Biochemist: The target is a thioredoxin family protein from Alistipes: MTIEINESNIETFLKDNKPLVIDFGAEWCGPCRTLAPVIEGLAAEYEGRINVGTCDAEDNNALATRYTIRNVPTLLFIRGGEVVERHVGMSSVETLRGKFDALLQ

The starting minibinder is: NEIEEAWKDLLKSFEFIEEMIAEGESVMDMEFSLRLLKRQLKKFKKVVKKNGAKITKEQEKVIKKMEKIIKELEEEIEEEERR

Predicted complex (target, then binder):
């Protein structure tokens, strides 16, 4: 299951031993809605190994600024509190699964 | 202070737009950043009013640039949508 990430809780997940994937989106964003079920499926597939969250970039402007989110959807792949991979726009489940597997390496 | 923080946030959002233009980004890919700039401009004006303050002359010059670019980008998006 995905977690709602916001300014108040993100630090908890950045400090966690598990990697973190954040799906930045917005309510008006059609591609974000199309990506959501893919991200939910991957969250279930990697449960216990990778924390997967969603973040509304318009409601969390400070986080959007902090991570240089200039477009949505944008996925951040974070390990050890540091962004190790960034993906902007739509992607296939196959490509995303590869990125999730890379986080565990 | 609250005004200074809102001004910094606004300038950062404008910087995103300036960078994307310099990089040759399609106007259709700039929608989120444009929305962010507009929201931050509205927030800054609210914070200034809330505190009984005035926007400085230097800030007004920058805001006029922001408003011009917002108008130009919105017109470009509308033109692309008509194609």
């Amino acid at each position: 299951m995905t977690i709602e990430i916001n300014e108040s809780n993100i630090e908890t997940f950045l400090k966690d031993n598990k990697p973190l994937v954040i799906d930045f989106g917005a309510e008006w964003c059609g591609p974000c809605r199309t990506l959501a079920p893919v991200i939910e499926g991957l969250a279930a597939e990697y449960e216990g190994r990778i924390n997967v969250g969603t973040c509304d970039a318009e409601d969390n402007n400070a986080l959007a600024t902090r991570y240089t989110i200039r477009n949505v959807p944008t996925l951040l792949f974070i390990r050890g509190g540091e962004v190790v991979e960034r993906h902007v726009g739509m992607s296939s489940v196959e490509t995303l699964r590869g990125k999730f597997d890379a986080l565990l390496q | 202070n609250e005004i200074e923080e809102a001004w910094k946030d606004l300038l950062k959002s404008f910087e995103f737009i300036e960078e994307m233009i310099a990089e040759g980004e399609s106007v259709m890919d700039m929608e989120f950043s444009l929305r962010l700039l507009k929201r931050q401009l509205k927030k800054f004006k609210k914070v200034v009013k809330k505190n009984g303050a005035k926007i400085t002359k230097e800030q007004e010059k920058v805001i006029k640039k922001m408003e011009k670019i917002i108008k130009e980008l919105e017109e470009e998006i509308e033109e692309e949508e008509r194609r």

Every structure here is computed, so each effect on binding is a prediction rather than a measurement.

Is the binder's L36Y variant a stronger binder?

Structural biologist: No, it's predicted to be weaker. L36, on the binder's second helix, rests against target N61. Tyrosine may be too bulky there, though the variant has no reliable bound pose to inspect. The starting design remains our reference, the design that each swap builds on and is compared with.

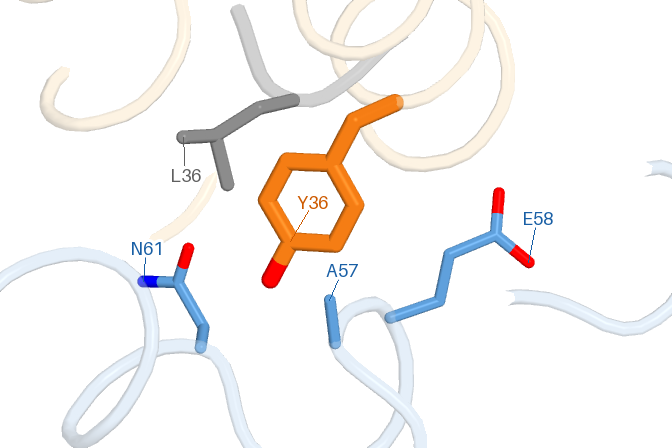
L36Y near target A57, E58 and N61, with the old side chain gray, the new one orange and target residues blue. These views use one predicted model apiece and draw its polar contacts as dashes; the text goes by what most predictions agree on, which may be fewer bonds.

Biochemist: Do F32R, R35I and L36S together make this a better binder?

Structural biologist: No, a worse one, by prediction. Binder F32 nestles among target residues including W28, A57, I69 and V72, while binder R35 forms a salt bridge with target E58. Putting charge into a largely nonpolar patch, losing that bridge and shrinking binder L36 could each contribute.

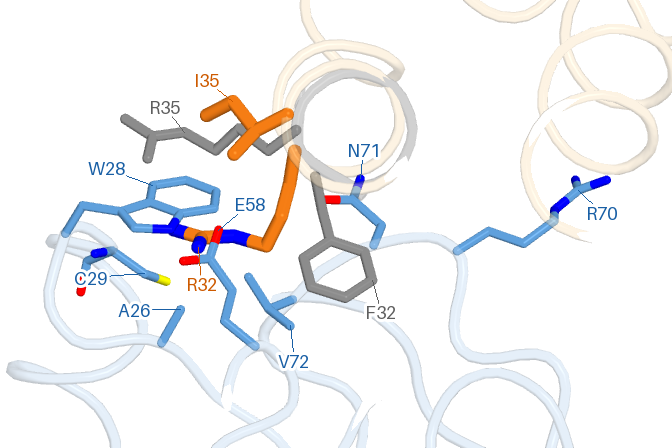
F32R and R35I overlaid on the reference pose, near target W28, E58 and V72.

Biochemist: If the reference acquires Q40N, which way would binding move?

Structural biologist: Downward, the modelling suggests. Q40, on the binder's second helix, only grazes target N61. Asparagine keeps the amide but is a carbon shorter, so it may fall out of reach in this design.

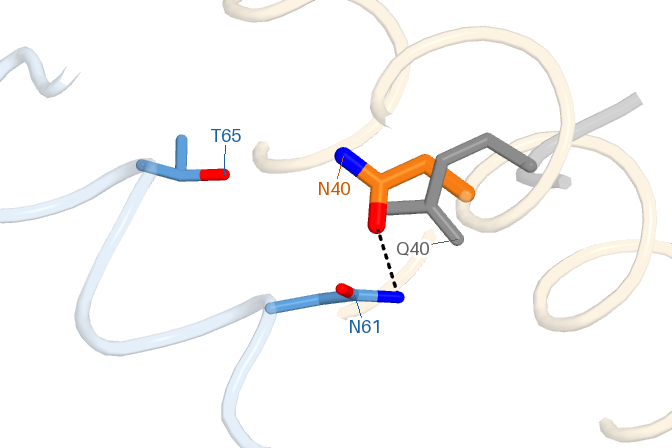
Q40N beside target N61 and T65.

Biochemist: Does K54R leave binding intact?

Structural biologist: No, it's predicted to impair binding. K54 sits in a binder loop with no lasting hold on the target, and arginine keeps its charge. The contacts don't explain this loss.

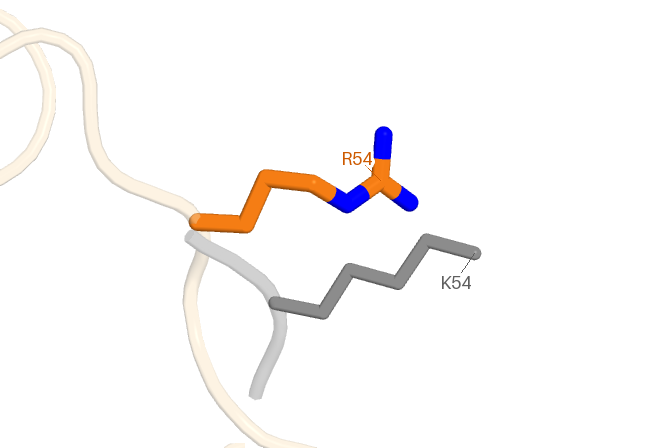
K54R, with no target residue near enough to draw.

Biochemist: Is it true that F16M, R39K and K43T would leave binding unaffected?

Structural biologist: No, predicted binding rises, and this variant becomes the reference. On the binder's first helix, M16 keeps phenylalanine's packing against target T68 and R70 but leaves T65. On the second, K39 retains a hydrogen bond to target E58's backbone and shifts its packing to N61; position 43 has no steady contact before or after.

Elsewhere, binder K12 and Q40 gain hydrogen bonds to target T65, while binder E31 loses contact with target W28, and binder F32 with target E58. The interface may have settled differently, but no single swap can take the credit.

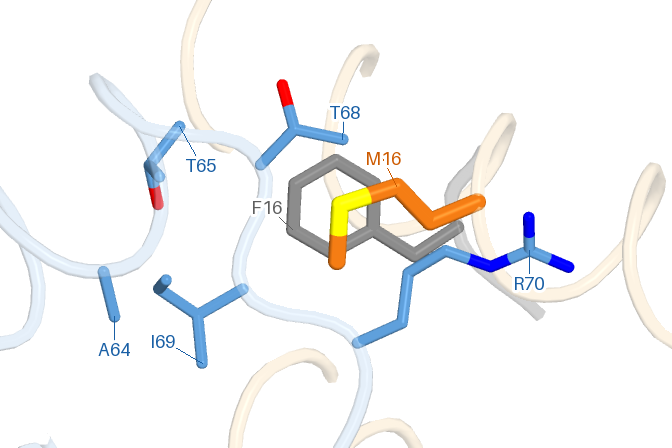
F16M near target T65, T68 and R70.

Biochemist: Is the effect of F32H on affinity positive, negative, or null?

Structural biologist: Strongly negative in the prediction. The binder's phenyl ring lies against target W28, A57, I69, N71 and V72. Histidine is also aromatic, but smaller and more polar, which probably suits this patch poorly.

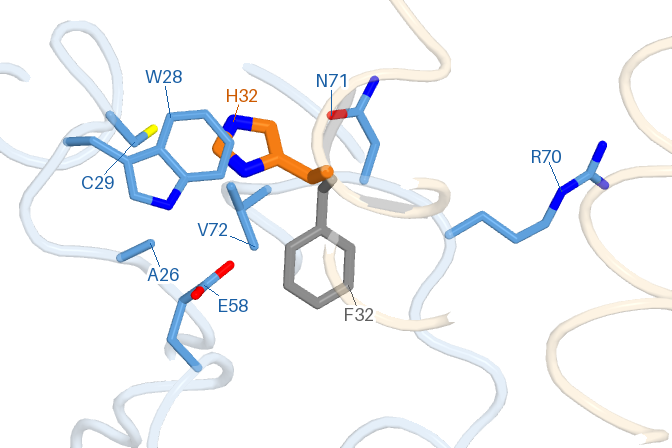
F32H overlaid on the reference pose, near target W28, N71 and V72.

Biochemist: Is the variant with M20Q, D29S and K39S a stronger binder?

Structural biologist: No, it's predicted to be far weaker. Binder M20 leans on target R70, binder D29 brushes target N71, and binder K39 reaches target E58's backbone. Glutamine is more polar than methionine and serine much shorter than lysine, so both packing and hydrogen bonding may suffer.

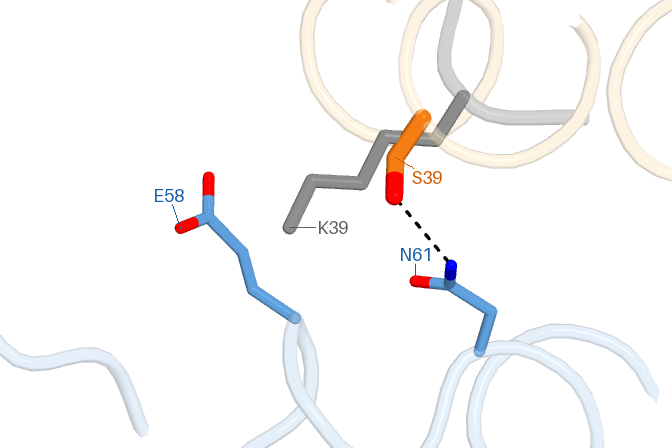
K39S beside target E58 and N61.

Biochemist: Does R35L make this a better binder?

Structural biologist: No, it's modelled as a worse one. In this reference, binder R35 lies against target W28. Arginine's long chain and flat, charged tip can pair well with an aromatic ring, an arrangement leucine probably can't reproduce.

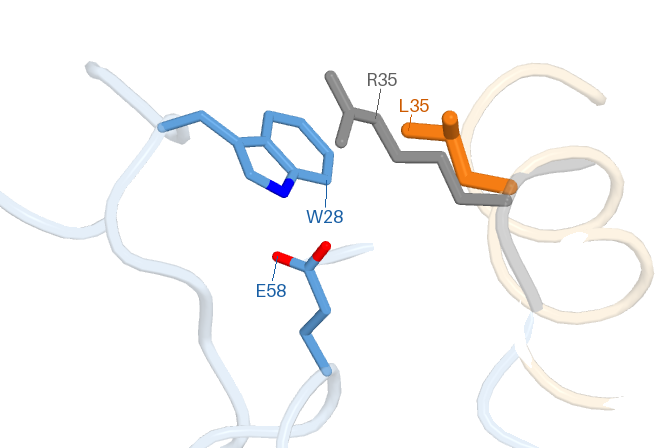
R35L beside target W28 and E58.

Biochemist: Suppose the reference acquires M20V, E23L and Q40M. Where would binding go?

Structural biologist: Downward, by prediction. Leucine can't keep binder E23's salt bridge to target R70, and valine has less reach than binder M20 for packing on that arginine. Methionine lacks the amide that bonds binder Q40 to target T65. Any of these could matter.

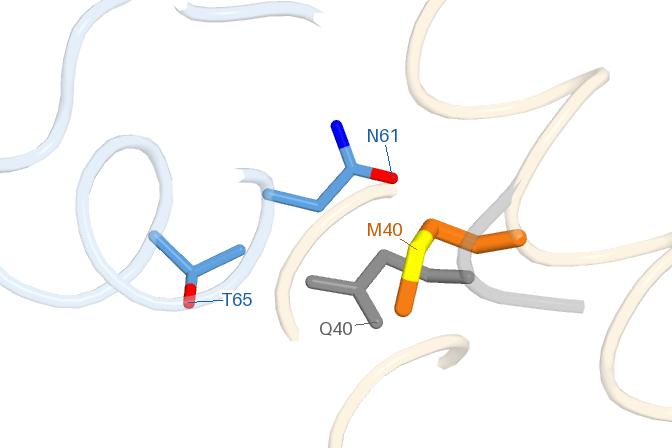
Q40M beside target N61 and T65.

Biochemist: Do M20W, R35T and K39S leave binding intact?

Structural biologist: No, computed binding is severely impaired. The original side chains touch target R70, W28 and E58, respectively. Tryptophan may crowd the first site while threonine and serine fall short of the others, but their effects can't be separated.

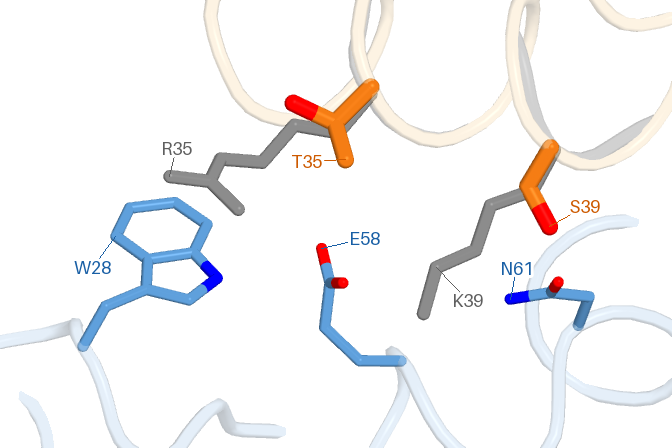
K39S and R35T overlaid on the reference pose, near target W28, E58 and N61.

Biochemist: Is it true that F32L would leave binding unaffected?

Structural biologist: No, binding is expected to drop sharply. Leucine preserves the greasy character, so that alone seems insufficient. The patch around target W28, I69 and V72 probably needs the broad, flat surface of a phenyl ring.

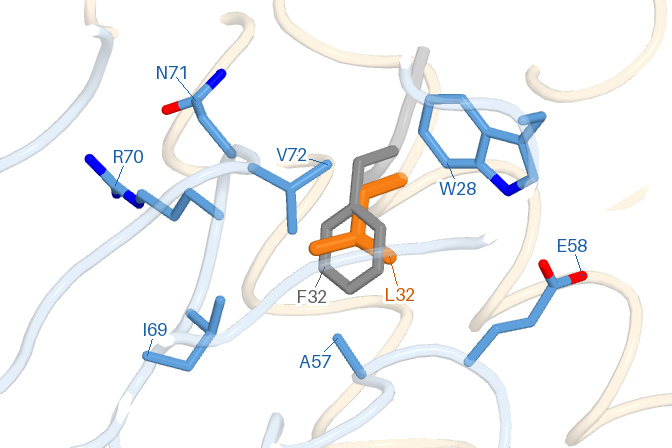
F32L among target W28, A57, I69 and V72.

Biochemist: Is the combined effect of D9Y, E23M and F32E positive, negative, or null?

Structural biologist: Negative, with a large predicted loss. Binder D9, which touches target T65, becomes bulkier; binder E23 loses the charge that pairs with target R70; and an acid replaces the ring beside target W28. Earlier swaps make that last change a suspect, though it isn't isolated here.

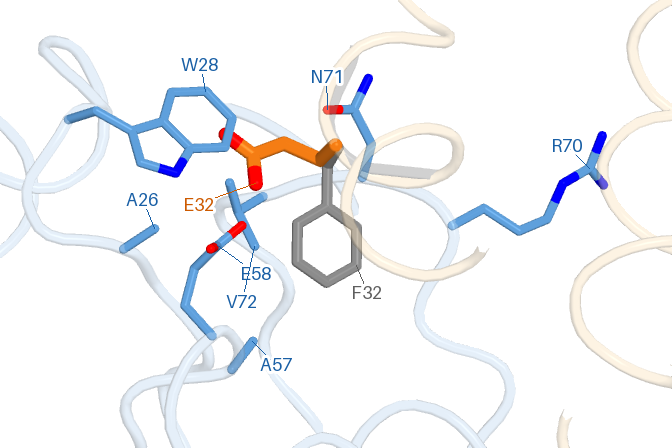
F32E overlaid on the reference pose, near target W28, A57 and R70.

Biochemist: Is the K39R variant a stronger binder?

Structural biologist: No, it's predicted to bind about as well. Arginine keeps lysine's hydrogen bond to target E58's backbone and its contact with N61, adding packing and a salt bridge with E58. The cost of shedding water may offset that extra attraction. The reference keeps K39.

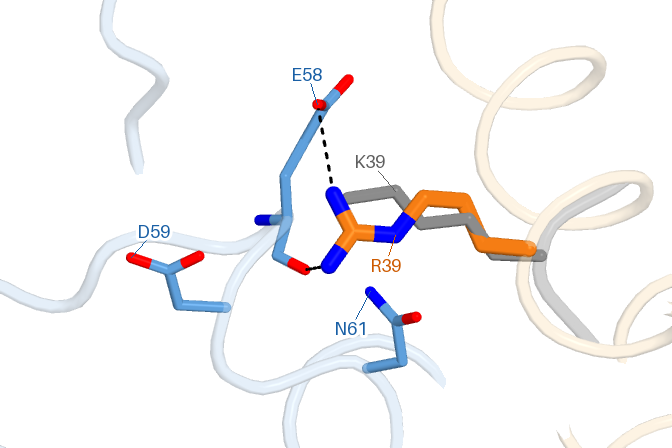
K39R beside target E58, D59 and N61.

Biochemist: Does D29Q make this a better binder?

Structural biologist: No, the prediction is about the same. Binder D29 skims target N71, and glutamine only skims R70 and N71, so neither seems to contribute much. The swap isn't kept.

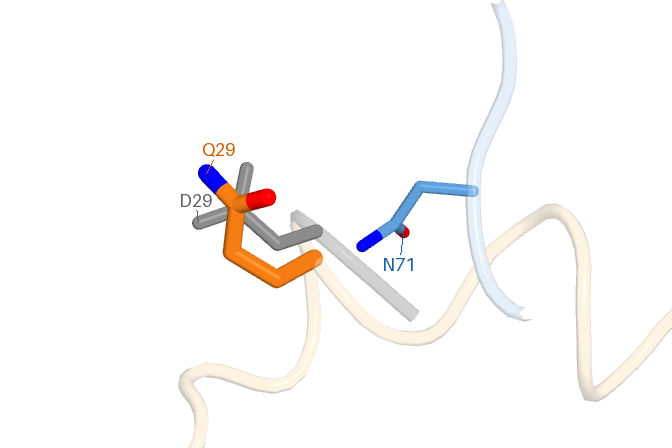
D29Q beside target N71.

Biochemist: If the reference acquires K39A, which way would binding move?

Structural biologist: Most likely downward, according to the modelling. Alanine can't supply the side-chain hydrogen bond to target E58's backbone and offers little to pack against N61. Since lysine and arginine fare alike, a long, positively charged donor seems to be what counts.

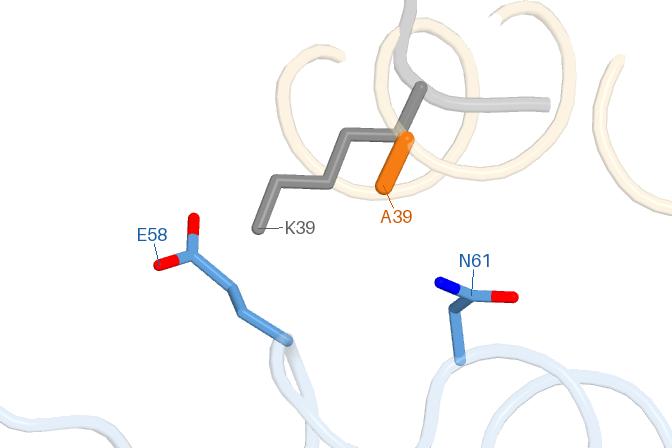
K39A beside target E58 and N61.

Biochemist: Does K12N leave binding intact?

Structural biologist: No, it's expected to weaken binding. From the binder's first helix, K12 lies along target T65 and hydrogen-bonds to its backbone and to target T68. Asparagine can donate hydrogen bonds too, but is probably too short to make these.

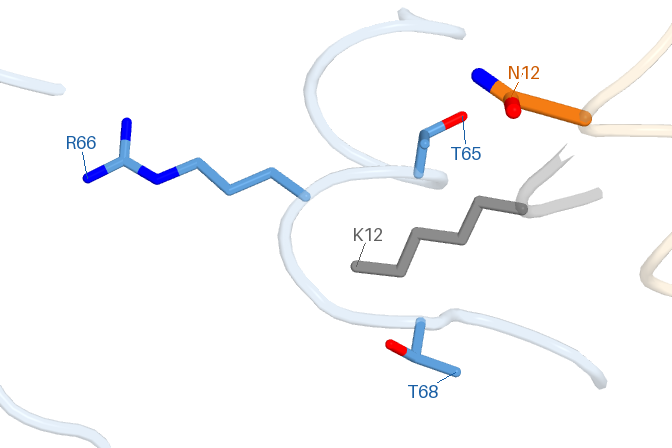
K12N near target T65, R66 and T68.

Biochemist: Is it true that F32E alone would leave binding unaffected?

Structural biologist: No, predicted binding falls steeply even without accompanying swaps. Glutamate gives up the ring's packing against target W28, I69 and V72, and would presumably have to bury a charge there.

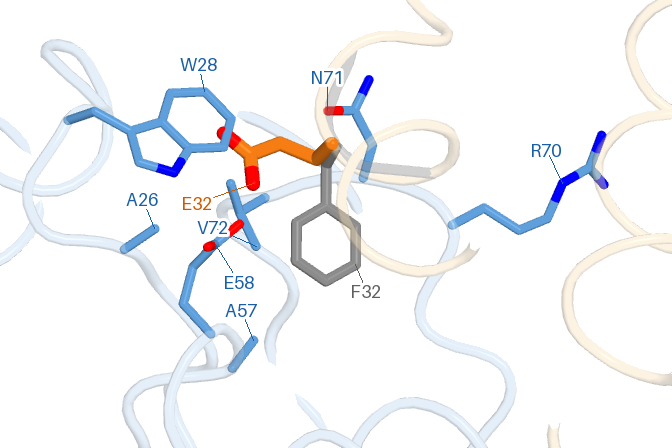
F32E overlaid on the reference pose, near target W28, E58 and V72.

Biochemist: Is the effect of E25K on affinity positive, negative, or null?

Structural biologist: Positive, as computed, and this variant becomes the reference. E25, in a binder loop, pairs with target R70 in the starting design, but by this stage neither glutamate nor lysine holds a steady target contact. The contacts leave the gain unexplained.

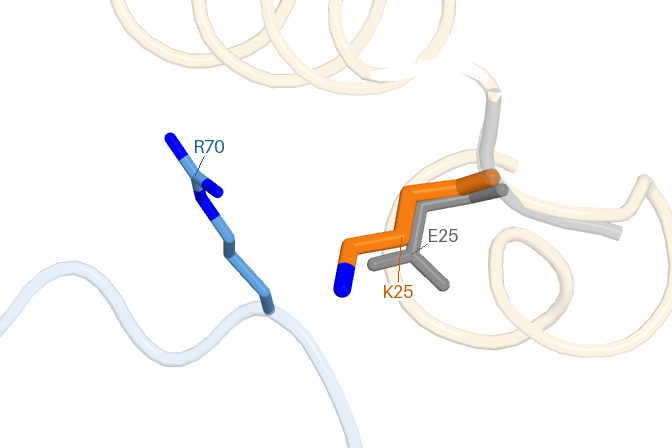
E25K with target R70.

Biochemist: On this reference, is the Q40N variant a stronger binder?

Structural biologist: Yes, it's predicted to be far stronger, and the swap is kept. Binder Q40 hydrogen-bonds to target T65 and the backbone of N61; asparagine bonds to both side chains. Binder T43 gains a hydrogen bond to target N61, binder L36 gains packing on target T65, and binder D9 trades its T65 contact for a salt bridge with target R66.

The shorter amide may let the helix sit more snugly. The same swap lowers predicted binding in the starting design, so its value appears to depend on the swaps made since.

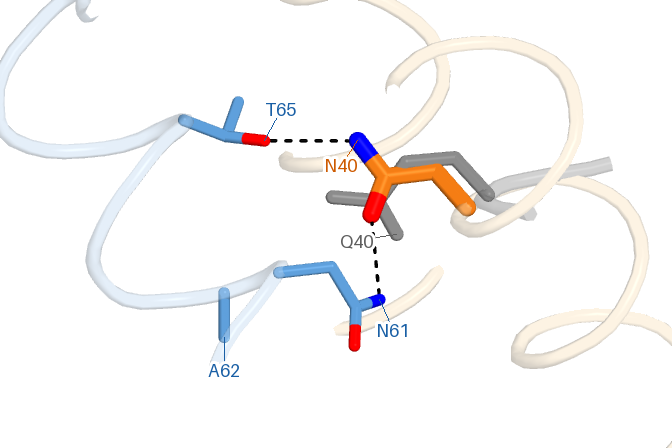
Q40N near target N61, A62 and T65.

Biochemist: Which design is best overall?

Structural biologist: That last variant, carrying F16M, E25K, R39K, Q40N and K43T. It has a confidently modelled interface and is predicted to bind far better than the start. Its sequence is: NEIEEAWKDLLKSFEMIEEMIAEGKSVMDMEFSLRLLKKNLKTFKKVVKKNGAKITKEQEKVIKKMEKIIKELEEEIEEEERR

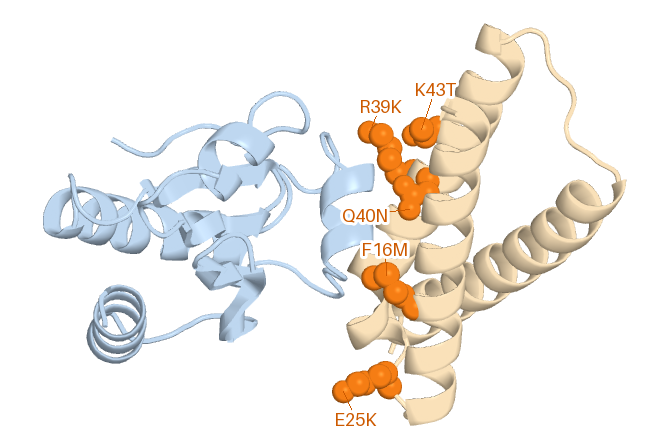
The final complex, with the target pale blue, the binder pale orange and side chains that differ from the start as orange spheres.

Biochemist: What does this target want from a binder?

Structural biologist: Above all, the predictions favor phenylalanine at binder position 32, against target W28, A57, I69 and V72. Along the same helix, they favor arginine at 35 for target W28 and E58, leucine over tyrosine at 36, and lysine or arginine at 39 for target E58's backbone. Asparagine at 40 suits target N61 and T65, given the other retained swaps.

On the binder's first helix, they favor a long donor, K12, reaching toward target T65 and T68. The final model also pairs binder E5 and D9 with target R66, and surrounds target R70 with binder M16, M20, E23 and S33, though no single swap tests these. Binder K25 is favored for unclear reasons, despite ending up near that arginine's like charge.

The predictions argue against shortening binder positions 12, 35 and 39, and most strongly against histidine, leucine or a charged side chain at 32.